# Designing a Minibinder for SdhE, One Substitution at a Time

The target is the FAD assembly factor SdhE from Pseudomonadota, a small helical protein that helps load the FAD cofactor into succinate dehydrogenase. The binder is a 94-residue helical minibinder.

Target sequence: MRELDVLLERYLAGSYQFASSQDKAAFEQILALQDPELARYLLAGHEPTDPAIASVVAQISPRPSVR

Starting binder sequence: SDAAASLRVFDQQGRPVPGGRLGLMVIASHLHFAELVAQGREEEAFRIAARFLTIVRAQMEREGVEDEELWALHDELRRLTDEQLRELARRHNQ

Predicted structure:
């Protein structure tokens, strides 16, 4: 799904290099998620139950401003 | 197959890395490994690399990619890490 890959690529090109080792590891787990679950987190705004994953998801796709 | 979903990423020789999610996995593991090595955390760097190979193999099994291609991905990861280490050793003031 191209929208997912764009978000992941943007994080990798920007914030990832400054991320802690813990956040890097969480991003690696996020990369391993299947597209339906990943879309729930990055596009539909669902919050993951694992706090480490939730923290990085928020960095990849900050809550969109509704307008 | 899903060429439109592919991430356009190239290695330092200008050759494309496998695109999409696999390409992101290879790049992320390269950057994480290099960061840990730069911090002197080499044992942790190798553990991260080993964990990523497991994740990459699982993804390739889902996509029907053969073991020879997994070894090629592993070798590419090692080459990128080695090149990054050599660049750090070469770099001095600009």
């Amino acid at each position: 799904m191209r929208e997912l890959d764009v978000l992941l690529e943007r994080y990798l090109a920007g914030s990832y290099q400054f991320a802690s080792s813990q956040d890097k590891a969480a991003f690696e787990q996020i990369l391993a998620l299947q597209d339906p679950e990943l879309a729930r987190y990055l596009l539909a705004g669902h919050e993951p139950t694992d706090p480490a994953i939730a923290s990085v998801v928020a960095q990849i796709s900050p809550r969109p401003s509704v307008r | 197959s899903d060429a439109a979903a592919s991430l356009r990423v190239f290695d330092q020789q200008g050759r494309p890395v496998p695109g999409g999610r696999l390409g992101l996995m290879v790049i992320a593991s390269h950057l994480h490994f290099a960061e840990l090595v730069a911090q002197g955390r080499e044992e942790e760097a190798f553990r991260i690399a080993a964990r990523f190979l497991t994740i990459v193999r699982a993804q390739m099994e889902r996509e029907g990619v053969e073991d020879e291609e997994l070894w090629a991905l592993h070798d590419e990861l090692r080459r990128l890490t080695d090149e990054q280490l050599r660049e750090l050793a070469r770099r001095h003031n600009q």

The site lies mostly on the target's helices. Leu8, Leu12 and Leu31 give it a greasy middle, and Tyr16 and Phe27 add aromatic surface. Around them sit acidic residues (Asp5, Glu9, Glu28, Asp35) and one basic residue, Lys24. Loop residues Ala19, Leu33 and Gln34 complete the patch.

Structures and outcomes alike are computed, judged at the modelled interface, and none has been measured. Each design is compared with the reference, meaning the best design so far.

## Helix 2 across Tyr16, Ser21 and Asp35

Q: What would you expect if Ala28 to Glu and Ile55 to Val were applied to the binder together? In the starting design, Ala28 on helix 2 makes a backbone hydrogen bond to the target's Tyr16 and rests on its Phe27. Ile55 on helix 3 touches the target's Ala32.

A: Expect much weaker binding, likely. The model finds no trustworthy placement, so no new contacts can be read. A larger, charged Glu beside Phe27 may be the problem, but the pair was not separated. The reference stays as it was.

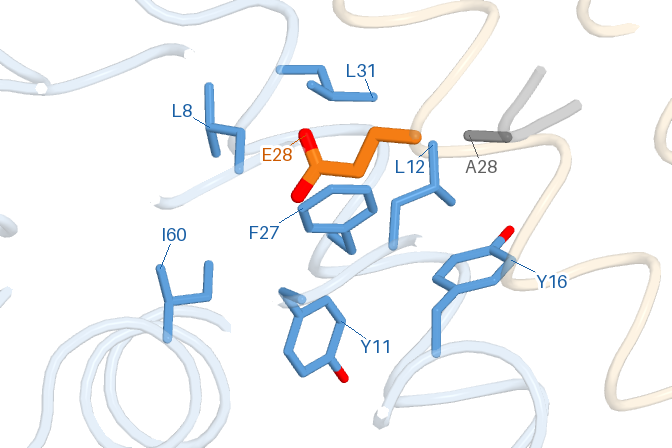
Ala28 to Glu laid onto the earlier design's pose, near the target's Tyr16, Phe27 and Leu31; the old side chain is gray, the new one orange and the target's residues blue. Dashes in these pictures mark polar contacts in a single prediction; a bond that most other predictions lack is treated as absent in the text.

Q: Would ordering Ala5 to Ile with His32 to Val give a better binder than the reference? Ala5 on helix 1 has no lasting contact with the target. His32 on helix 2 hydrogen-bonds to the target's Ser21 and Glu28 and lies against Lys24.

A: No, a much worse binder is predicted. The pose is again unreliable. Val cannot hydrogen-bond through its side chain, which probably matters in so polar a spot, though Ile5 may contribute. The reference is kept.

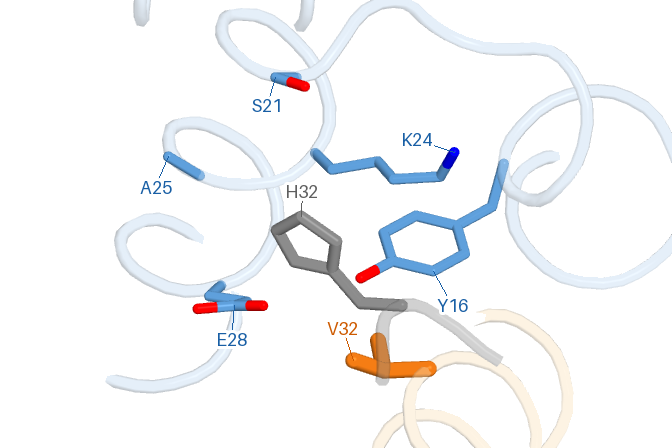
His32 to Val, with the target's Ser21, Lys24 and Glu28.

Q: If Arg21 to Pro and Leu31 to Tyr were the only differences from the reference, would binding remain the same? Arg21 on helix 2 forms salt bridges with the target's Asp5 and Asp35 and covers Leu8. The binder's Leu31 sits on the target's Tyr16.

A: No, it would decrease sharply, by prediction. No dependable pose emerges. Pro removes the positive charge and tends to disrupt helices, a likely reason, although Tyr31 changed too. The reference is unchanged.

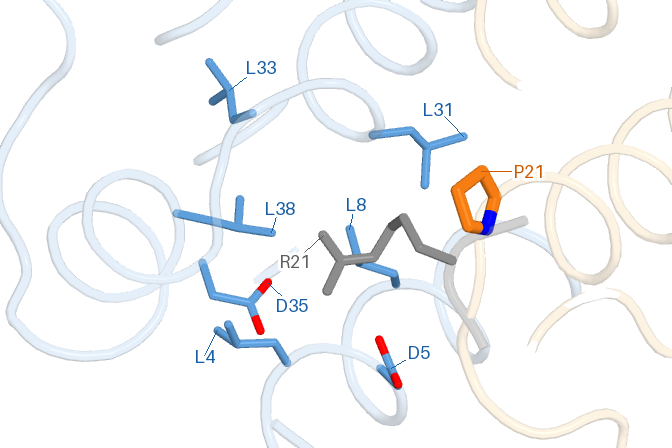
Arg21 to Pro laid onto the earlier design's pose, with the target's Asp5, Leu8 and Asp35.

## Helices 2 and 3 at Leu12 and Ala32

Q: What would you expect from Ile27 to Glu plus Ile55 to Asn? Ile27 on helix 2 lies against the target's Leu12, and Ile55 on helix 3 against its Ala32.

A: Expect much stronger binding, probably. Glu27 still touches Leu12 and Asn55 still touches Ala32. The binder's His32 gains contact with the target's Ser21, while Phe52 lets go of Glu28. These modest shifts don't explain so large a predicted gain, and the two substitutions can't be ranked against each other. Both carry forward into the new reference.

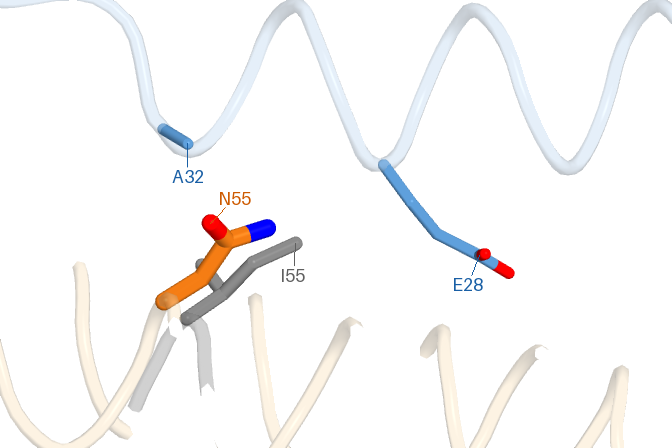
Ile55 to Asn, beside the target's Glu28 and Ala32.

Q: Would ordering Gly20 to Leu, Ala28 to Glu and Glu35 to Asp give a better binder than the new reference? Gly20, in a loop, only grazes the target's Asp5. Ala28 keeps its backbone hydrogen bond to Tyr16 and also touches Tyr16 and Phe27. Glu35 on helix 2 forms a salt bridge with the target's Lys24.

A: No, a far worse binder is predicted, with no usable pose. Asp keeps the charge of Glu but is shorter, so it may reach Lys24 less well; Glu28 again puts charge near aromatic residues. Three changes came at once, so none can be singled out. The reference stands.

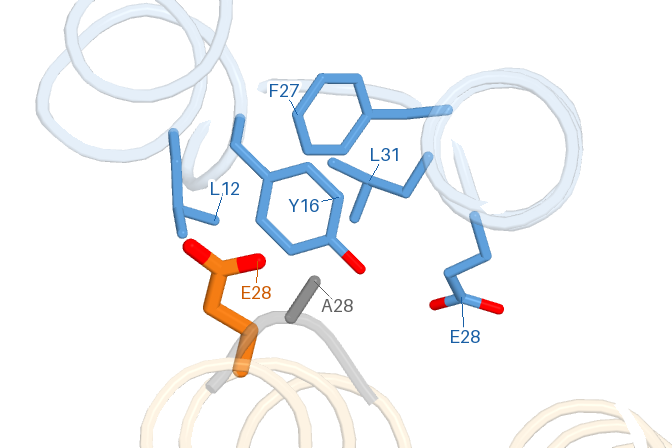
Ala28 to Glu laid onto the earlier design's pose, near the target's Leu12, Tyr16 and Phe27.

## Arg21 and the acidic pair

Q: If Arg21 to His and Arg51 to Ser were the only differences from the reference, would binding remain the same? Arg21 bridges the target's Asp5 and Asp35 and covers Leu8 and Leu31. Arg51 on helix 3 has only a glancing contact with Ala25.

A: No, it would decrease, by prediction. This time the new contacts are visible: His21 hydrogen-bonds to both acids and touches the target's Leu4, Leu8 and Leu38. Ser51 hydrogen-bonds to the target's Gln29, and the binder's Gln59 to Gln34. More partners, yet a poorer result, perhaps because His carries less positive charge than Arg. The reference remains.

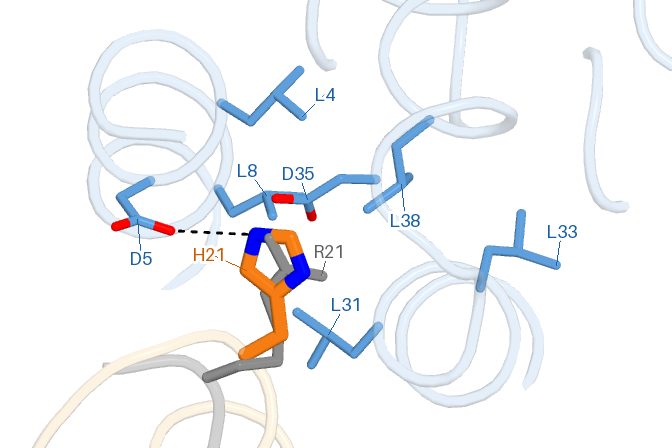
Arg21 to His, with the target's Asp5, Leu8, Asp35 and Leu38.

## Along helix 2, from Leu24 to Leu31

Q: What would you expect if Val26 to Ile, Leu31 to Glu and Ala50 to Gly were combined? The binder's Leu31 rests on the target's Tyr16; Val26 and Ala50 have no steady contact with the target.

A: Expect roughly unchanged binding. Glu31 still lies against Tyr16, and the other two positions stay clear of the target. The edge of Tyr16 may tolerate a polar neighbor, though opposing effects within the trio could also cancel. None of the three is carried forward.

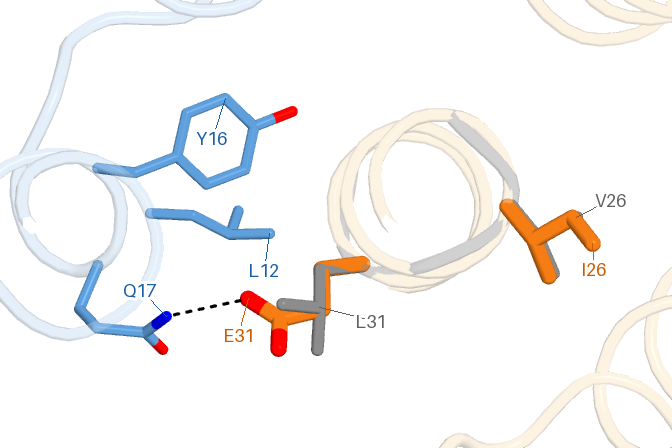
Leu31 to Glu and Val26 to Ile, near the target's Leu12, Tyr16 and Gln17.

Q: Would ordering Leu24 to Ile, Met25 to Gln and Leu31 to Asn give a better binder than the reference? Leu24 touches the target's Glu9 and Leu31, Met25 touches that same target Leu31, and the binder's Leu31 covers Tyr16.

A: No, a much worse binder is predicted. Ile24 actually meets more of the target: Asp5, Leu8, Glu9, Phe27 and Leu31. Gln25 hydrogen-bonds to the backbone of the target's Leu31 and still touches it. But Asn31 scarcely reaches Tyr16, Arg21 loses Leu31, and Asn55 loses Ala32. Swapping greasy side chains for polar ones may cost more than the new contacts return. The reference is kept.

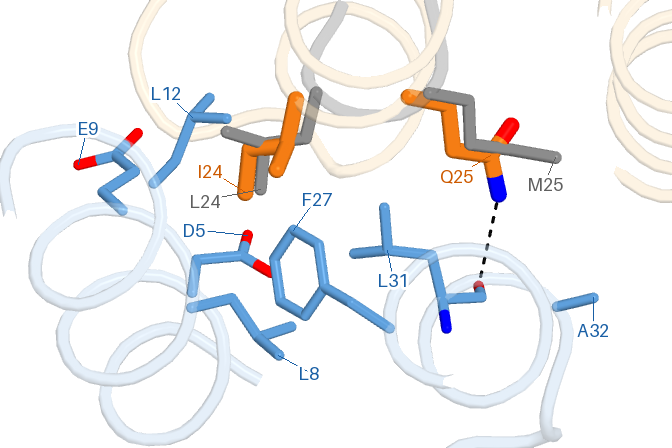
Leu24 to Ile and Met25 to Gln, with the target's Leu8, Glu9, Phe27 and Leu31.

Q: If Leu24 to Met, Val26 to Ile and His92 to Arg were the only differences from the reference, would binding remain the same? Leu24 touches the target's Glu9 and Leu31; Val26 and His92, on helix 4, have no steady contact.

A: No, it would increase, by prediction. Met24 now reaches Asp5, Leu8, Glu9, Leu12 and Leu31, plausibly because its side chain is long and flexible. Ile26 and Arg92 still don't touch the target, but their share of the gain is untested. All three join the reference.

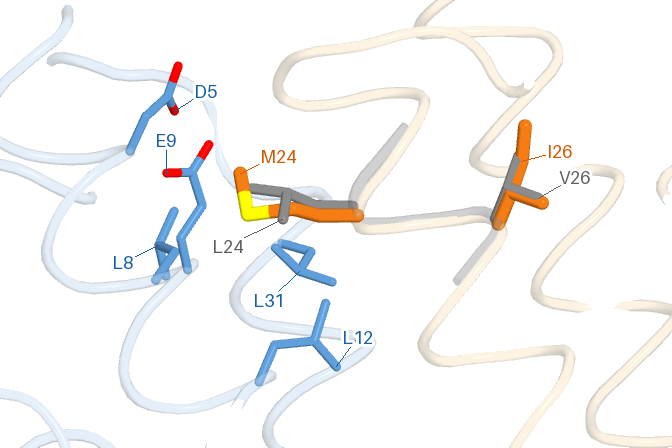
Leu24 to Met and Val26 to Ile, with the target's Leu8, Glu9, Leu12 and Leu31.

## Arg21 and its neighbors

Q: What would you expect from Arg21 to Phe, Ala28 to Val and Glu35 to Gln? Arg21 bridges the target's Asp5 and Asp35, Ala28 bonds through its backbone to Tyr16, and Glu35 pairs with Lys24.

A: Expect much weaker binding, likely, with no reliable pose. Phe and Gln are both uncharged, so the salt bridges at both positions would be lost. Val28 is a further suspect. The reference stays.

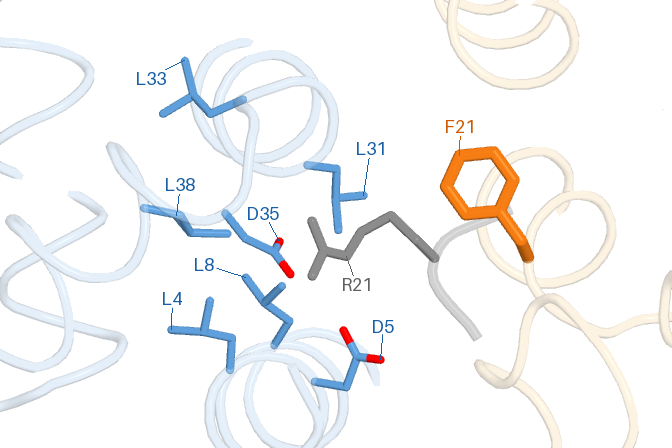
Arg21 to Phe laid onto the earlier design's pose, near the target's Asp5, Leu8 and Asp35.

Q: Would ordering Arg21 to Asp with Ile48 to Val give a better binder? Arg21 holds the same two acids, and Ile48 on helix 3 only brushes the target's Glu28.

A: No, a far worse binder is predicted, and its pose can't be trusted. Asp would set negative charge against negative charge, the likeliest reason given how mild the other change is. The reference is unchanged.

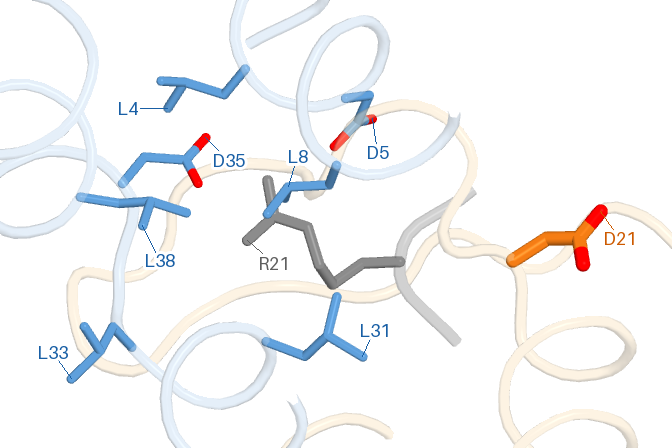
Arg21 to Asp laid onto the earlier design's pose, facing the target's Asp5 and Asp35.

Q: If Arg21 to Phe and Arg51 to Met were the only differences from the reference, would binding remain the same? Arg21 has its salt bridges and its contacts with the target's Leu8 and Leu31; Arg51 now has no steady contact.

A: No, it would decrease greatly, by prediction, and the pose is unclear. Phe could suit the leucines but offers nothing charged to the acids. The reference stands.

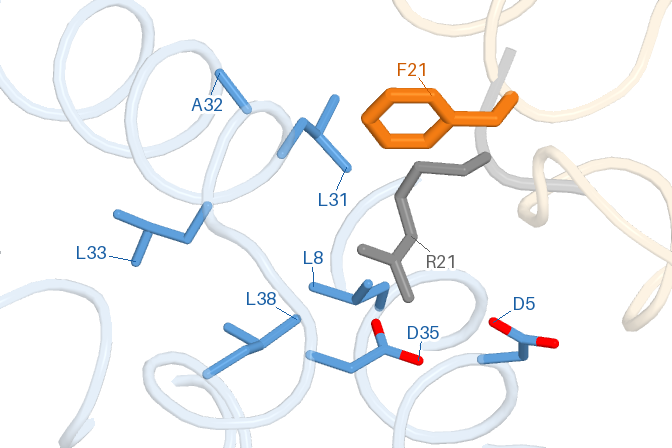
Arg21 to Phe, with the target's Asp5, Leu8, Leu31 and Asp35.

Q: What would you expect if Arg21 to Glu, Glu27 to Val and Arg41 to Ser were applied together? Arg21 pairs with Asp5 and Asp35, Glu27 lies on the target's Leu12, and Arg41, in a loop, just reaches Ser21.

A: Expect much weaker binding, likely, again without a dependable pose. Glu21 would repel the two acids, though the other changes may add to the loss. The reference remains.

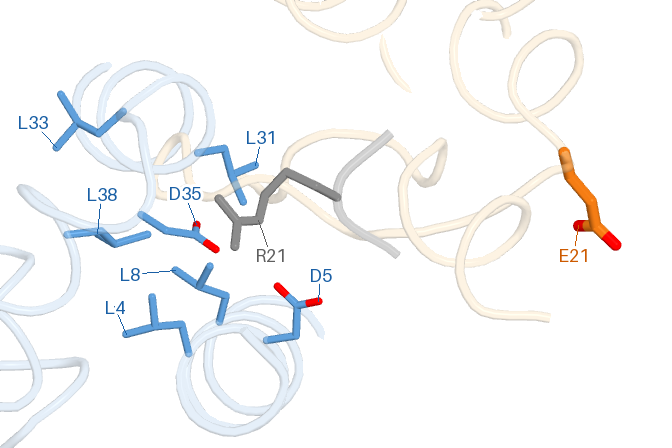
Arg21 to Glu laid onto the earlier design's pose, near the target's Asp5, Leu8 and Asp35.

## The loop and helix 3 near Gln34

Q: Would ordering Arg41 to Thr with Arg62 to Ser give a better binder than the reference? Arg41 makes a marginal contact with the target's Ser21, and Arg62 on helix 3 lies along Gln34.

A: No, a much worse binder is predicted. Thr41 loses its contact, Ser62 hardly meets Gln34, and the binder's His32 drops Ser21. Both new side chains are shorter than Arg, which probably explains the lost reach. The reference is kept.

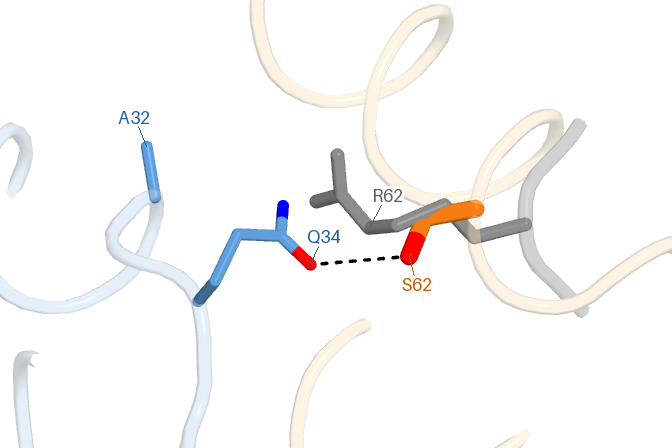
Arg62 to Ser, beside the target's Ala32 and Gln34.

Q: If Arg21 to Gln and Arg51 to Val were the only differences from the reference, would binding remain the same? Arg21 bridges Asp5 and Asp35; Arg51 has no steady contact.

A: No, it would decrease sharply, by prediction, with no reliable pose. Gln is polar but uncharged, so it can't replace the salt bridges. The reference is unchanged.

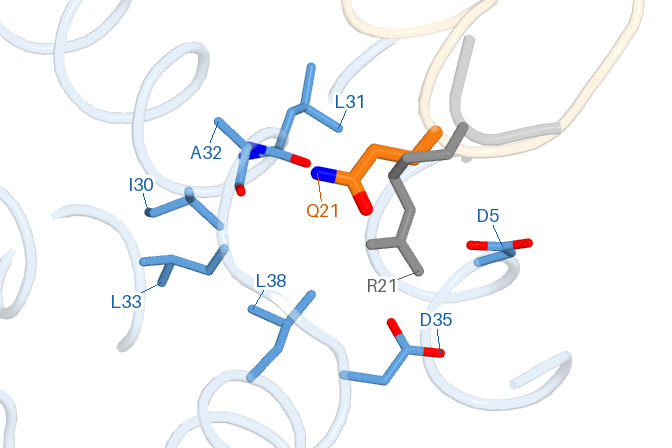
Arg21 to Gln laid onto the earlier design's pose, near the target's Asp5, Leu31 and Asp35.

## Helix 2 near Glu28, and helix 3 behind it

Q: What would you expect from Ser29 to Ala plus Val56 to Phe? Ser29 has slight contact with the target's Tyr16 and Glu28; Val56 on helix 3 has no steady contact.

A: Expect stronger binding, probably. Ala29 keeps the same slight contacts and Phe56 still doesn't touch the target, so the contacts don't explain the gain. Both substitutions enter the reference.

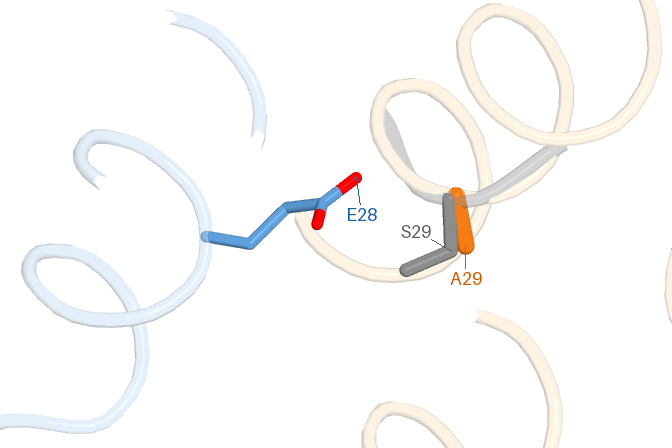
Ser29 to Ala, beside the target's Glu28.

Q: Would ordering Met24 to Ile with His32 to Arg give a better binder? Met24 spans Asp5, Leu8, Glu9, Leu12 and Leu31 of the target. His32 hydrogen-bonds to Ser21 and Glu28 and touches Lys24 and Ala25.

A: No, a worse binder is predicted. Ile24 loses Leu12, and Arg32 keeps only Lys24, where like charges meet. Ala28 gives up its backbone hydrogen bond to Tyr16 and shifts onto Leu12, while Arg21 loses Leu31. The shares of the two substitutions remain unknown. The reference stays.

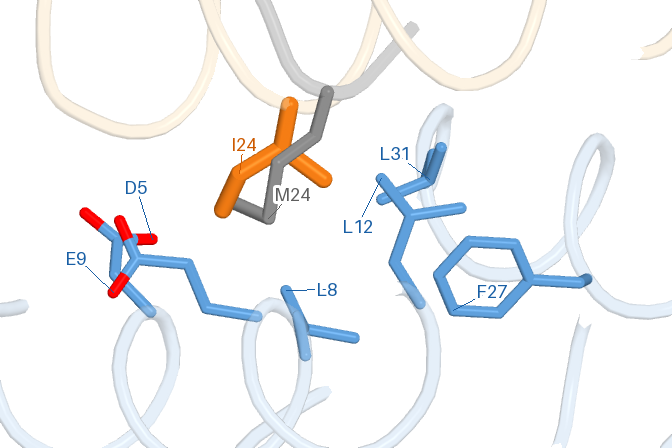
Met24 to Ile, with the target's Leu8, Glu9, Leu12 and Leu31.

## The best design and what the site wants

The best design overall is the one that added Ala29 and Phe56. It also carries Met24, Ile26, Glu27, Asn55 and Arg92, and its predicted binding is far stronger than the starting design's.

Final binder sequence: SDAAASLRVFDQQGRPVPGGRLGMMIEAAHLHFAELVAQGREEEAFRIAARFLTNFRAQMEREGVEDEELWALHDELRRLTDEQLRELARRRNQ

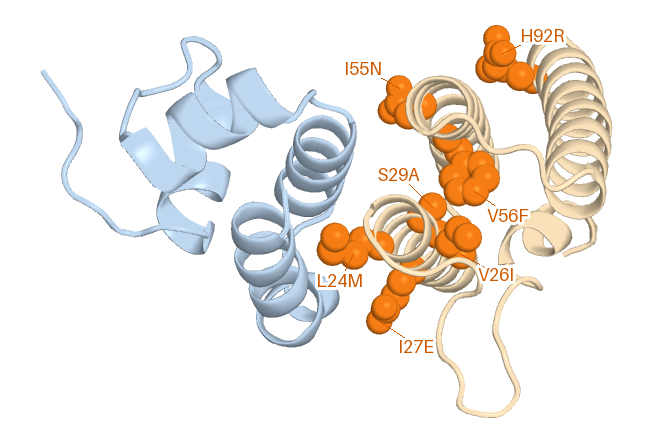
The whole final complex, with the target pale blue, the binder pale orange and the side chains that differ from the start as orange spheres.

Helix 2 carries most of this interface. At position 21 the predictions favor a long, positively charged Arg facing the target's Asp5 and Asp35. Pro, His, Phe, Asp, Glu and Gln all came out worse there, always alongside other changes, with His the mildest loss.

At position 24, a flexible, greasy Met suits the target's leucines; both designs with Ile there fell short. Position 28 seems to want a small Ala near Tyr16 and Phe27, since Glu and Val appeared only in failing combinations. His32 suits the polar corner of Ser21, Lys24 and Glu28 better than Val or Arg appear to. Glu35 should probably stay to pair with Lys24.

Elsewhere the advice is looser. Leu31 is a sound choice against Tyr16, and Glu may be tolerated, while Asn and Tyr appeared only in poor combinations. Glu27 and Asn55 arrived together with a large predicted gain, so they are best kept as a pair. On helix 3, a long Arg62 is favored for reaching Gln34, though its loss was tested only together with that of Arg41.

Above all, the predictions advise against placing negative charge opposite Asp5 and Asp35, or giving up the positive charge that meets them.